User: A phenylalanine stands out on a strand of this target, a Radical SAM core domain-containing protein from a Patescibacteria bacterium. What does a binder set against it? Here are the two chains to work from.
Target sequence: MKGETINVKNHANAIRILKKQGIEPSASFIIGSPTETRADILRTLKFIKKSQLRGFDIYVLTPLPGTPVWEYAKSRGLVSDQMDWSRLDVDFYQNHDRAVILSEELNRGDIYKLFLKFKREQKRRLAMYFIKNPLKISKYLIGVMERLMSN
Starting minibinder, 64 residues: MIDATIHFISDNFAIVELRLYSKHHPDDRPELEATVYLDYDDDDPDELLEEVIKLLQKYEEENQ

Predicted starting complex, target first:
């Protein structure tokens, strides 16, 4: 189980290397893997809160056909070739009540509550970014308005 | 300018996408792209990431 402590160190090293070179990274994180515990997920959140990341995306592990994760999910009766494919939609905020959950420890409601903690941190970091970089907020607002107007 | 996105896939595997944009024509297309696979199970990829960044910076210095 060396991987728990090494995992945090590996993530921090990648960010440190980029920041040392003057590069402001963004990152994506995945939660809800089969053996991942609540403590592991909260450790990831704590890492993000202390990190120098500009921003991040958060996803819940979703099985895809043709991957080892799919075979794991299939072996547990969670997926099939005839399932409702909309349950594999990766937009967990919209799909949280139907999504296939691969966690052995945590149920769908548990994963959703944890996911919301990441979404709150994501929003906080976006707000802090614009406080420090006010010129960037106009580009963000233009992008939001363009999305809304194209619908 | 160099932009980066890190995808943390598992405890010991990450993917770093690096993109170099023109300072004179910073459109949505990078001049160079590099993908660095950080596989901590097989070796220590930190040096590889540093070397790829240095190569992009050298290109930027010589060509912009």
């Amino acid at each position: 189980m060396k991987g728990e402590t090494i995992n945090v160190k590996n993530h921090a090293n990648a960010i440190r290397i980029l920041k040392k070179q003057g590069i402001e990274p963004s990152a994506s994180f995945i939660i809800g893997s089969p053996t991942e515990t609540r403590a592991d997920i909260l450790r990831t959140l704590k890492f993000i809160k202390k990190s120098q990341l500009r921003g991040f995306d958060i996803y819940v592990l979703t099985p895809l056909p043709g991957t080892p994760v799919w075979e794991y999910a299939k072996s547990r009766g969670l997926v099939s070739d005839q399932m409702d494919w909309s349950r594999l939609d990766v937009d967990f905020y919209q799909n949280h009540d139907r999504a296939v959950i691969l966690s052995e420890e945590l149920n769908r409601g548990d994963i959703y509550k944890l996911f919301l903690k990441f979404k709150r941190e994501q929003k906080r970091r976006l707000a802090m970014y614009f406080i420090k970089n006010p010129l960037k907020i106009s580009k963000y607002l233009i992008g939001v308005m363009e999305r809304l107007m194209s619908n | 300018m160099i932009d980066a996105t890190i995808h943390f896939i598992s405890d010991n595997f990450a993917i770093v996408e690096l993109r170099l944009y023109s300072k004179h024509h910073p459109d949505d297309r990078p001049e160079l792209e590099a993908t660095v696979y950080l596989d901590y199970d097989d070796d220590d990829p930190d040096e590889l990431l540093e070397e790829v960044i240095k190569l992009l910076q050298k290109y930027e210095e010589e060509n912009q």

Model: That residue is F29, and the starting design sets its own aromatic, F8, against it. F8 also touches the target's H11, I15 and A27. It sits on the binder's first strand, which pairs backbone to backbone with the target's strand at S26 and S28. Beside it, the binder's first helix lies near the target's I17, L18 and Q21. No experiment stands behind this: structures and binding effects alike are computed.

User: Start at the far end of that first strand. S10 comes close to the target's H11 without a firm contact. What does S10N do?

Model: It ranks level with the starting design, which remains the best design so far. N10 makes a backbone hydrogen bond to H11, and the binder's Q57 gains one to the target's Q21. Both side chains are small and polar, which may be why the prediction hardly separates them.

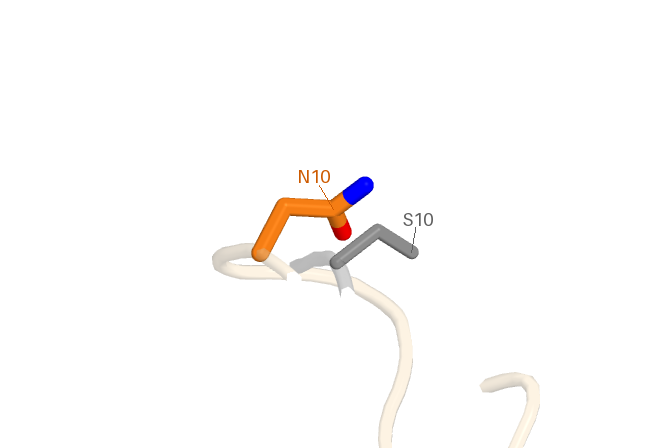
Close-up of S10N, with the old side chain in gray and the new one in orange; no target residue is near enough to be drawn. Here and below, any dashes link polar atoms that lie close in one sampled model; the discussion ignores those that don't recur across predictions.

User: Now the aromatic itself. One variant combines F8A with two helix changes, D46S and L49F. How does it fare?

Model: It ranks lower. A8 keeps the strand pairing and touches H11 and F29, but loses I15 and A27. S46 keeps the hydrogen bond to the target's N13 but not D46's contact with I17, while F49 adds A14 and L18 to L49's contact with I17. On the same helix, I53 loses L18 and I23. The smaller side chain at 8 probably leaves the pocket underfilled, though the three changes can't be separated.

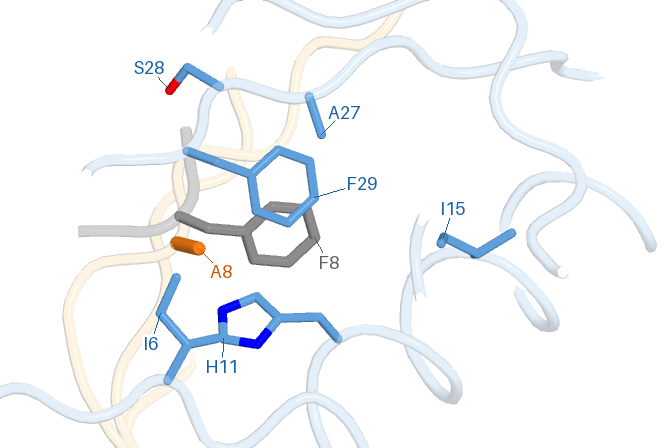
Close-up of F8A beside the target's H11, I15, A27 and F29.

User: A4 is a small residue on the first strand, resting on the target's L18 and pairing with S26. What if it grows, as A4M?

Model: The calculation disfavors it strongly: the variant ranks far lower, and the model finds no dependable placement for the binder. With nothing else altered, the loss belongs to this change. Methionine is much larger than alanine, so the likely trouble is lack of room.

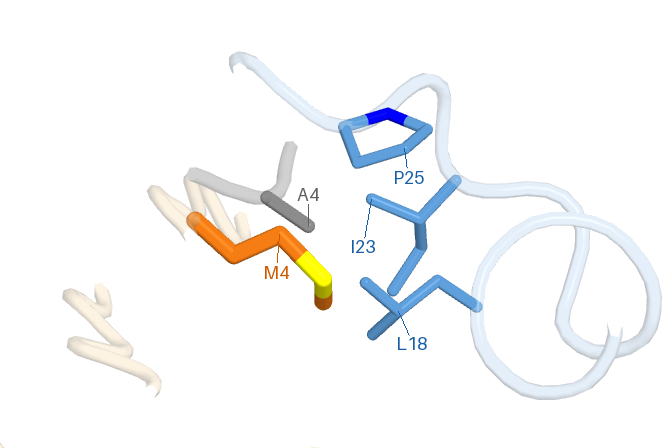
Close-up of A4M near the target's L18, I23 and P25.

User: And a polar residue there? Another variant has A4N, together with F8T on the same strand and I53M on the helix.

Model: It also comes out far behind in the prediction, again without a trustworthy pose. At stake are A4's contact with L18, F8's cluster of H11, I15, A27 and F29, and I53's contacts with L18, Q21 and I23. Asparagine and threonine bring polarity to greasy surroundings, a plausible cause, but no single change can be blamed.

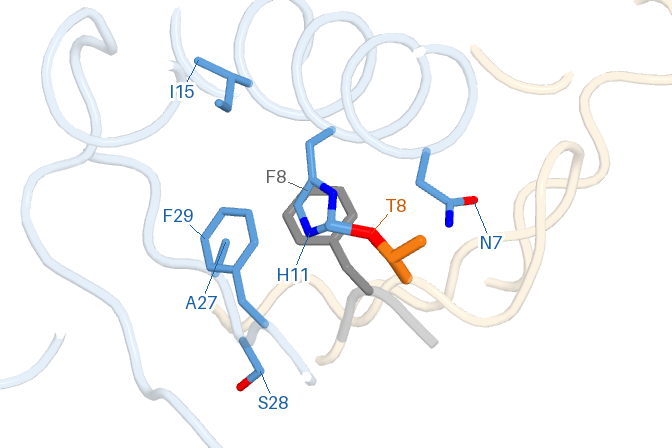
Close-up of F8T, with the target's H11, I15, A27 and F29 among the residues drawn.

User: Suppose the strand stays greasy: A4I and I6M, plus L38W on the third strand, where L38 only comes near the target's A14?

Model: That ranks far lower too, with no reliable placement. I6 is a central residue, touching A14, I15, L18, P25 and A27 while its backbone pairs with S26 and S28. All three replacements are hydrophobic, so greasiness alone seems not to be enough; shape and size may matter, but the changes come as a set.

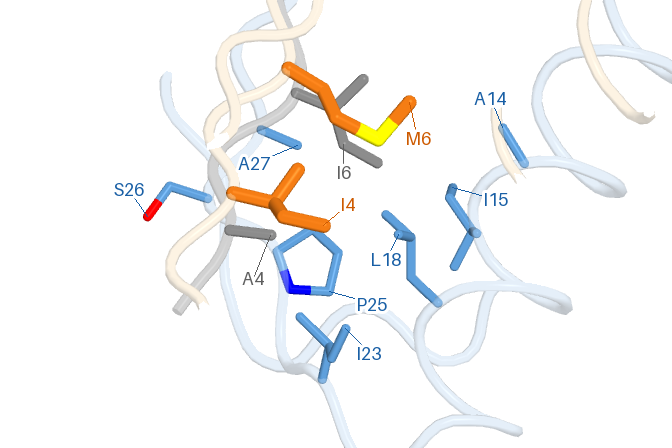
Close-up of I6M and A4I against the target's A14, I15, L18, P25 and A27.

User: What about a slimmer residue at 6? This variant carries I6V, with T5M next door and S10V further along.

Model: It is disfavored by the calculation, though not as heavily. V6 keeps its backbone bonds to S26 and S28 but loses the side-chain contacts of I6. M5 gains S26 and A27, where T5 was only nearby, and V10 reaches the target's E36. Valine's smaller side chain probably fills the site less well, but the three effects are mixed.

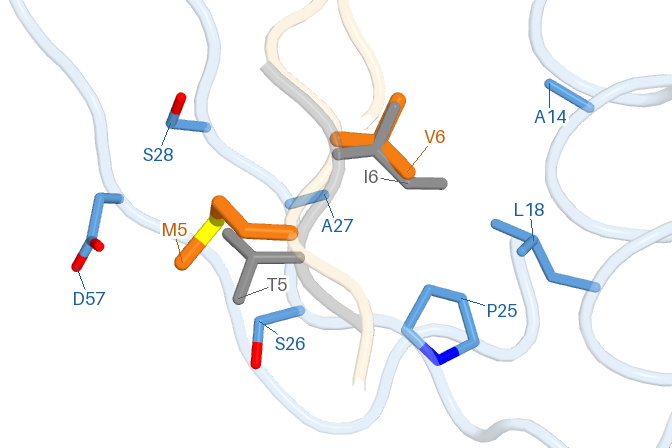
Close-up of I6V and T5M, with the target's L18, P25, S26 and A27 among the residues drawn.

User: D3 forms a salt bridge with the target's R54. What happens with D3K, alongside A4N and I53L?

Model: The variant ranks far lower, and its pose can't be trusted. D3K replaces a negative charge with a positive one facing R54, so repulsion is a fair inference. Yet A4 and I53, which both touch L18 in the best design so far, change as well, and the share of each stays unknown.

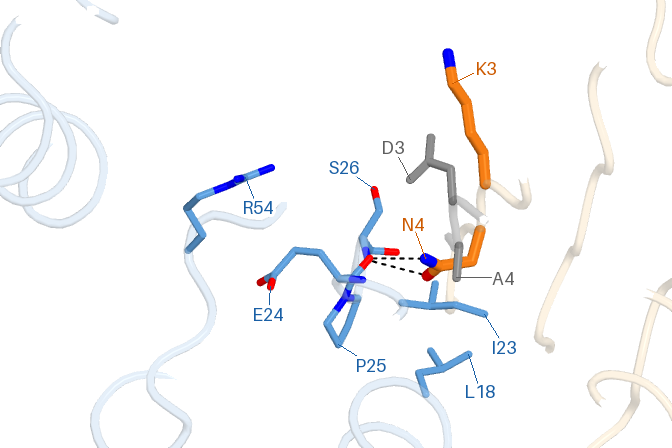
Close-up of A4N and D3K near the target's L18, P25, S26 and R54.

User: Next come three swaps to hydrophobic side chains: I2L and S10L on the strand, L49M on the helix. Where does that land?

Model: Behind the best design so far. L2 still touches the target's I23, as I2 does, and L10 only comes near H11 and S33. M49 adds A14 and L18 to the contact with I17, while I53 loses L18. The binder's Y40 even gains a hydrogen bond to H11. Contacts are mostly kept or gained, so they don't explain the lower rank.

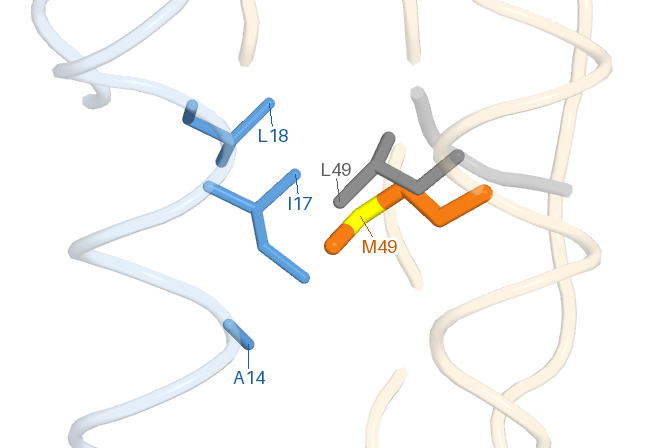
Close-up of L49M against the target's A14, I17 and L18.

User: Back to position 8, with one change only: F8L. Leucine is hydrophobic too, so does it stand in for the ring?

Model: Not in the prediction, where it ranks far lower and the binder has no settled pose. Because F8L is the only change, it accounts for the drop. Leucine is greasy but smaller and not aromatic, which suggests that the surroundings of H11, I15, A27 and F29 favor a full ring.

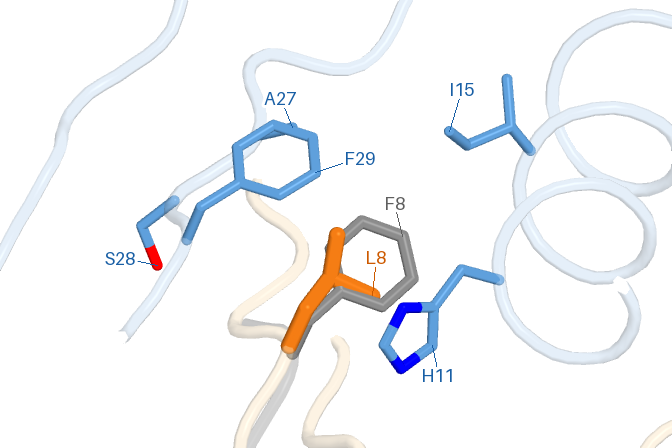
Close-up of F8L beside the target's H11, I15, A27, S28 and F29.

User: Does a longer, flexible side chain do the job? F8M appears with I2S and L49M.

Model: This variant falls far behind, with no dependable placement. Methionine lacks the aromatic ring, and I2S puts a polar residue where I2 touches the target's I23. Either could hurt, as could L49M, and the combination doesn't say which does.

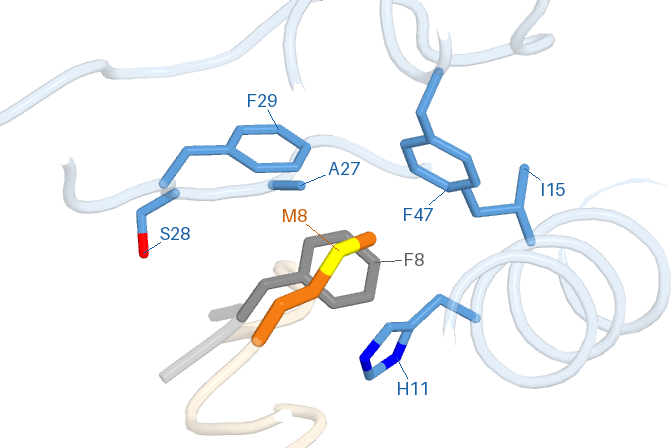
Close-up of F8M with the target's H11, I15, A27, F29 and F47.

User: H7 hydrogen-bonds to the target's S28. What if it becomes H7M, with I6V beside it and I53V on the helix?

Model: The calculation puts it far lower, although the binder does find a pose. M7 gives up the bond to S28 and touches I30 instead. V6 again keeps only its backbone bonds, and V53 holds Q21 and I23 but loses L18. Trimmed side chains at 6 and 53 probably weaken the greasy contact, with H7M's part unresolved.

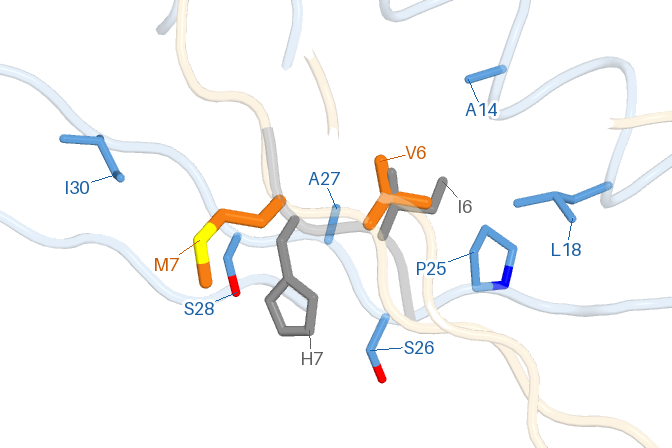
Close-up of I6V and H7M, with the target's L18, P25, A27, S28 and I30 among the residues drawn.

User: Take I53 by itself, then. It touches L18, Q21 and I23. Does I53Y suit them?

Model: It ranks far lower, and the model gives no reliable pose. This single change carries the whole effect. Tyrosine is bulkier than isoleucine and brings a hydroxyl group, so it may simply be a poor fit for that space.

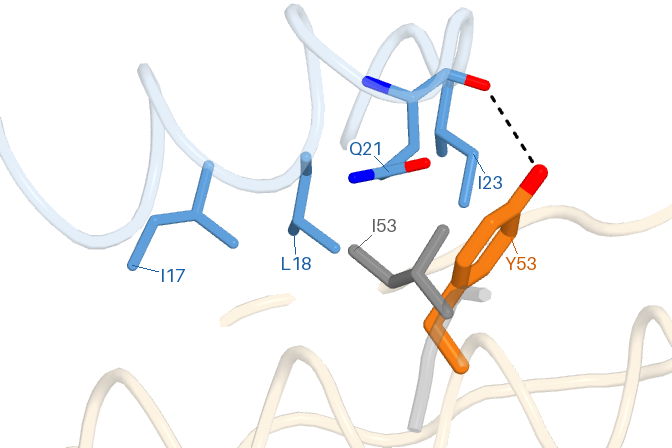
Close-up of I53Y near the target's I17, L18, Q21 and I23.

User: One turn up the helix region, E50 rests against the target's I17. What does reversing its charge, E50K, do?

Model: Very little: the variant is on a par with the best design so far, which stays in place. K50 touches I17 just as E50 does, and Q57 gains a hydrogen bond to Q21. Charge appears to matter little at this spot, perhaps because the neighbor is an uncharged isoleucine.

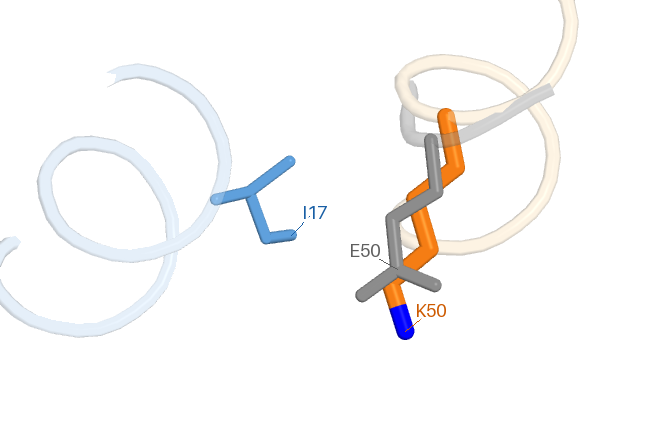
Close-up of E50K against the target's I17.

User: And a charge at I6, in the middle of the strand? The change is I6K, alone.

Model: That is heavily disfavored: it ranks far lower, with no trustworthy pose. I6 sits among A14, I15, L18, P25 and A27, nearly all greasy. Lysine's positive charge is probably costly to bury there.

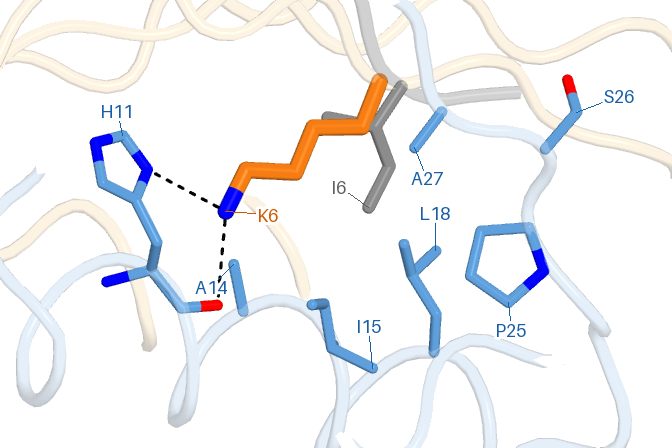
Close-up of I6K among the target's A14, I15, L18, P25 and A27.

User: Here is a wider set: V16F on the second strand, Y40N in a loop and Q57L on the helix. Y40 touches the target's N10.

Model: It ranks lower, and the binder settles in a shifted position. F16 gains A14 and L18, but N40 only comes near N7 and N10, and L57 trades a hydrogen bond to Q21's backbone for side-chain contact. D11 gains a salt bridge with the target's R43, while I6, L49 and I53 each lose a contact. The shift blurs any single cause.

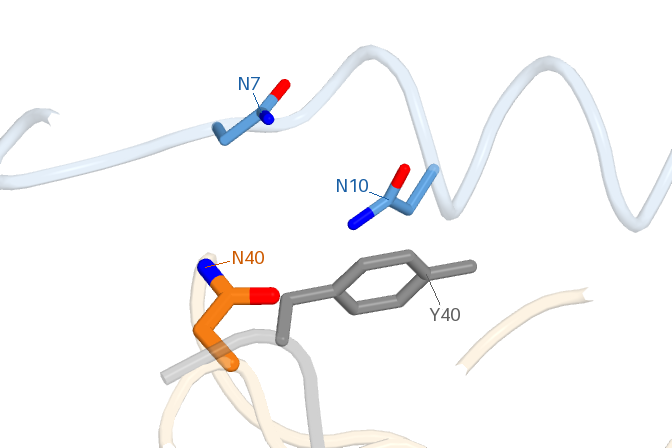
Close-up of Y40N near the target's N7 and N10, with the old binder laid onto the new pose.

User: Another trio: T5D on the first strand, L32R on the third and D42N in a loop. Only T5 comes near the target, at S26.

Model: It ranks higher and becomes the best design so far, so all three changes carry forward. D5 still only approaches S26, and neither R32 nor N42 has a steady contact with the target. L49 gains L18 and Q57 gains a hydrogen bond to Q21, but I6 loses I15 and L18, and I53 loses L18. The contacts don't explain the gain, and no one change can claim it.

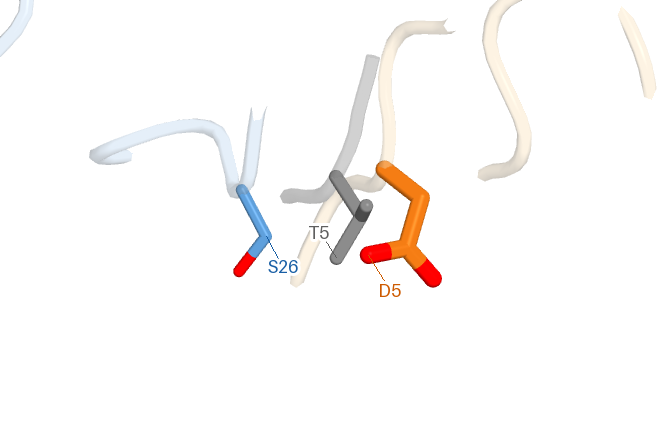
Close-up of T5D near the target's S26.

User: From that new best, try position 8 again with a small polar residue: F8S.

Model: It comes out behind in the prediction, so F8 stays. S8 is near several target residues but has no firm hold on any, and the strand pairing at S28 goes too. Other bonds change with it: S10 loses its backbone bond to H11, and D46 swaps N13 for a salt bridge with the target's R16. Serine is probably too small and too polar to replace the ring.

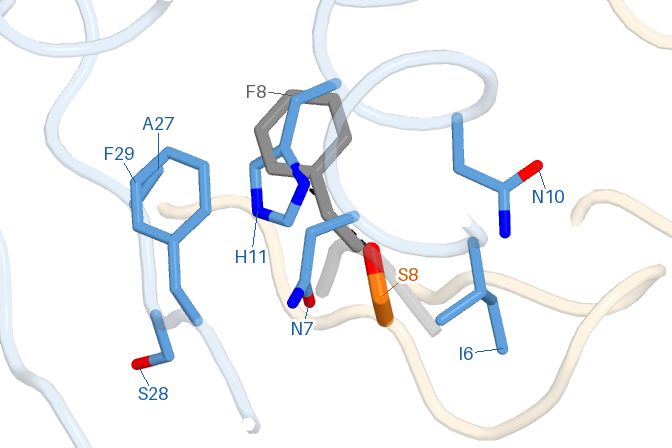
Close-up of F8S, with the target's N10, H11, A27 and F29 among the residues drawn.

User: Y40 now touches N10 and hydrogen-bonds to its backbone. What does Y40S do?

Model: It ranks higher and becomes the new best, so S40 is kept. S40 has no steady contact with the target, so the tyrosine's bond is simply gone. I6 regains L18 but loses A27, D46 adds contact with N13, and L49 loses L18. That mixed exchange doesn't explain the gain, though it does suggest Y40's contacts are dispensable.

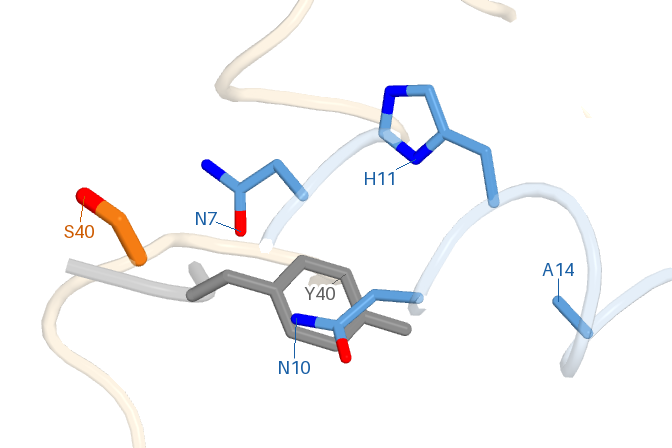
Close-up of Y40S near the target's N7, N10, H11 and A14.

User: So which design ends up on top, and what does it carry?

Model: The last variant does, with T5D, L32R, Y40S and D42N together. It ranks far higher than the starting design in the prediction.
Final design: MIDADIHFISDNFAIVELRLYSKHHPDDRPEREATVYLDSDNDDPDELLEEVIKLLQKYEEENQ

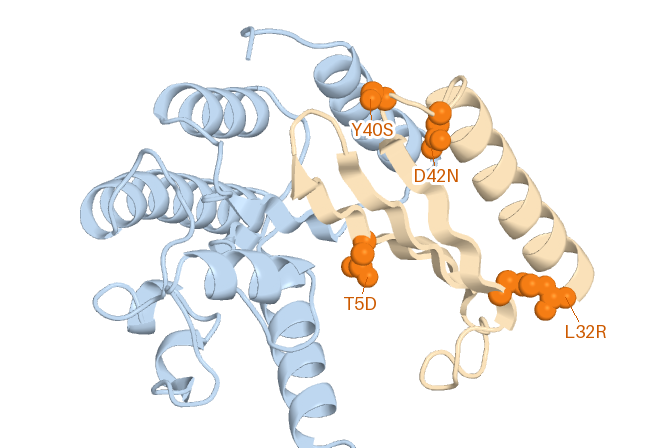
The whole final complex, with the target in pale blue, the binder in pale orange and the side chains that differ from the start as orange spheres.

User: What, then, does this target want from a binder?

Model: The predictions favor a strand that pairs with S26 and S28 of the target and carries the right side chains. Position 8 wants a large aromatic: leucine and serine each fail alone, and alanine, threonine and methionine fail in company. Size isn't the whole story, since leucine ranks further down than serine. Position 6 wants isoleucine; lysine alone is heavily disfavored, and valine and methionine appear only in losing sets. Position 4 wants to stay small, as methionine alone shows.

On the helix, position 53 favors isoleucine over tyrosine, while leucine, methionine and valine are tested only in combinations. L49 rests on A14 and I17, but its replacements are never isolated. Polar partners complete the final interface: H7 with S28, D11 with R43, D46 with N13, and Q57 with Q21. Their individual worth is unproven.

Some positions are forgiving. S10N and E50K change little, and Y40 can become serine. What to avoid is bulk at 4, charge at 6, and loss of the ring at 8. The gain from T5D, L32R and D42N is a reminder that changes with little or no target contact can still raise the predicted rank, for reasons the contacts don't reveal.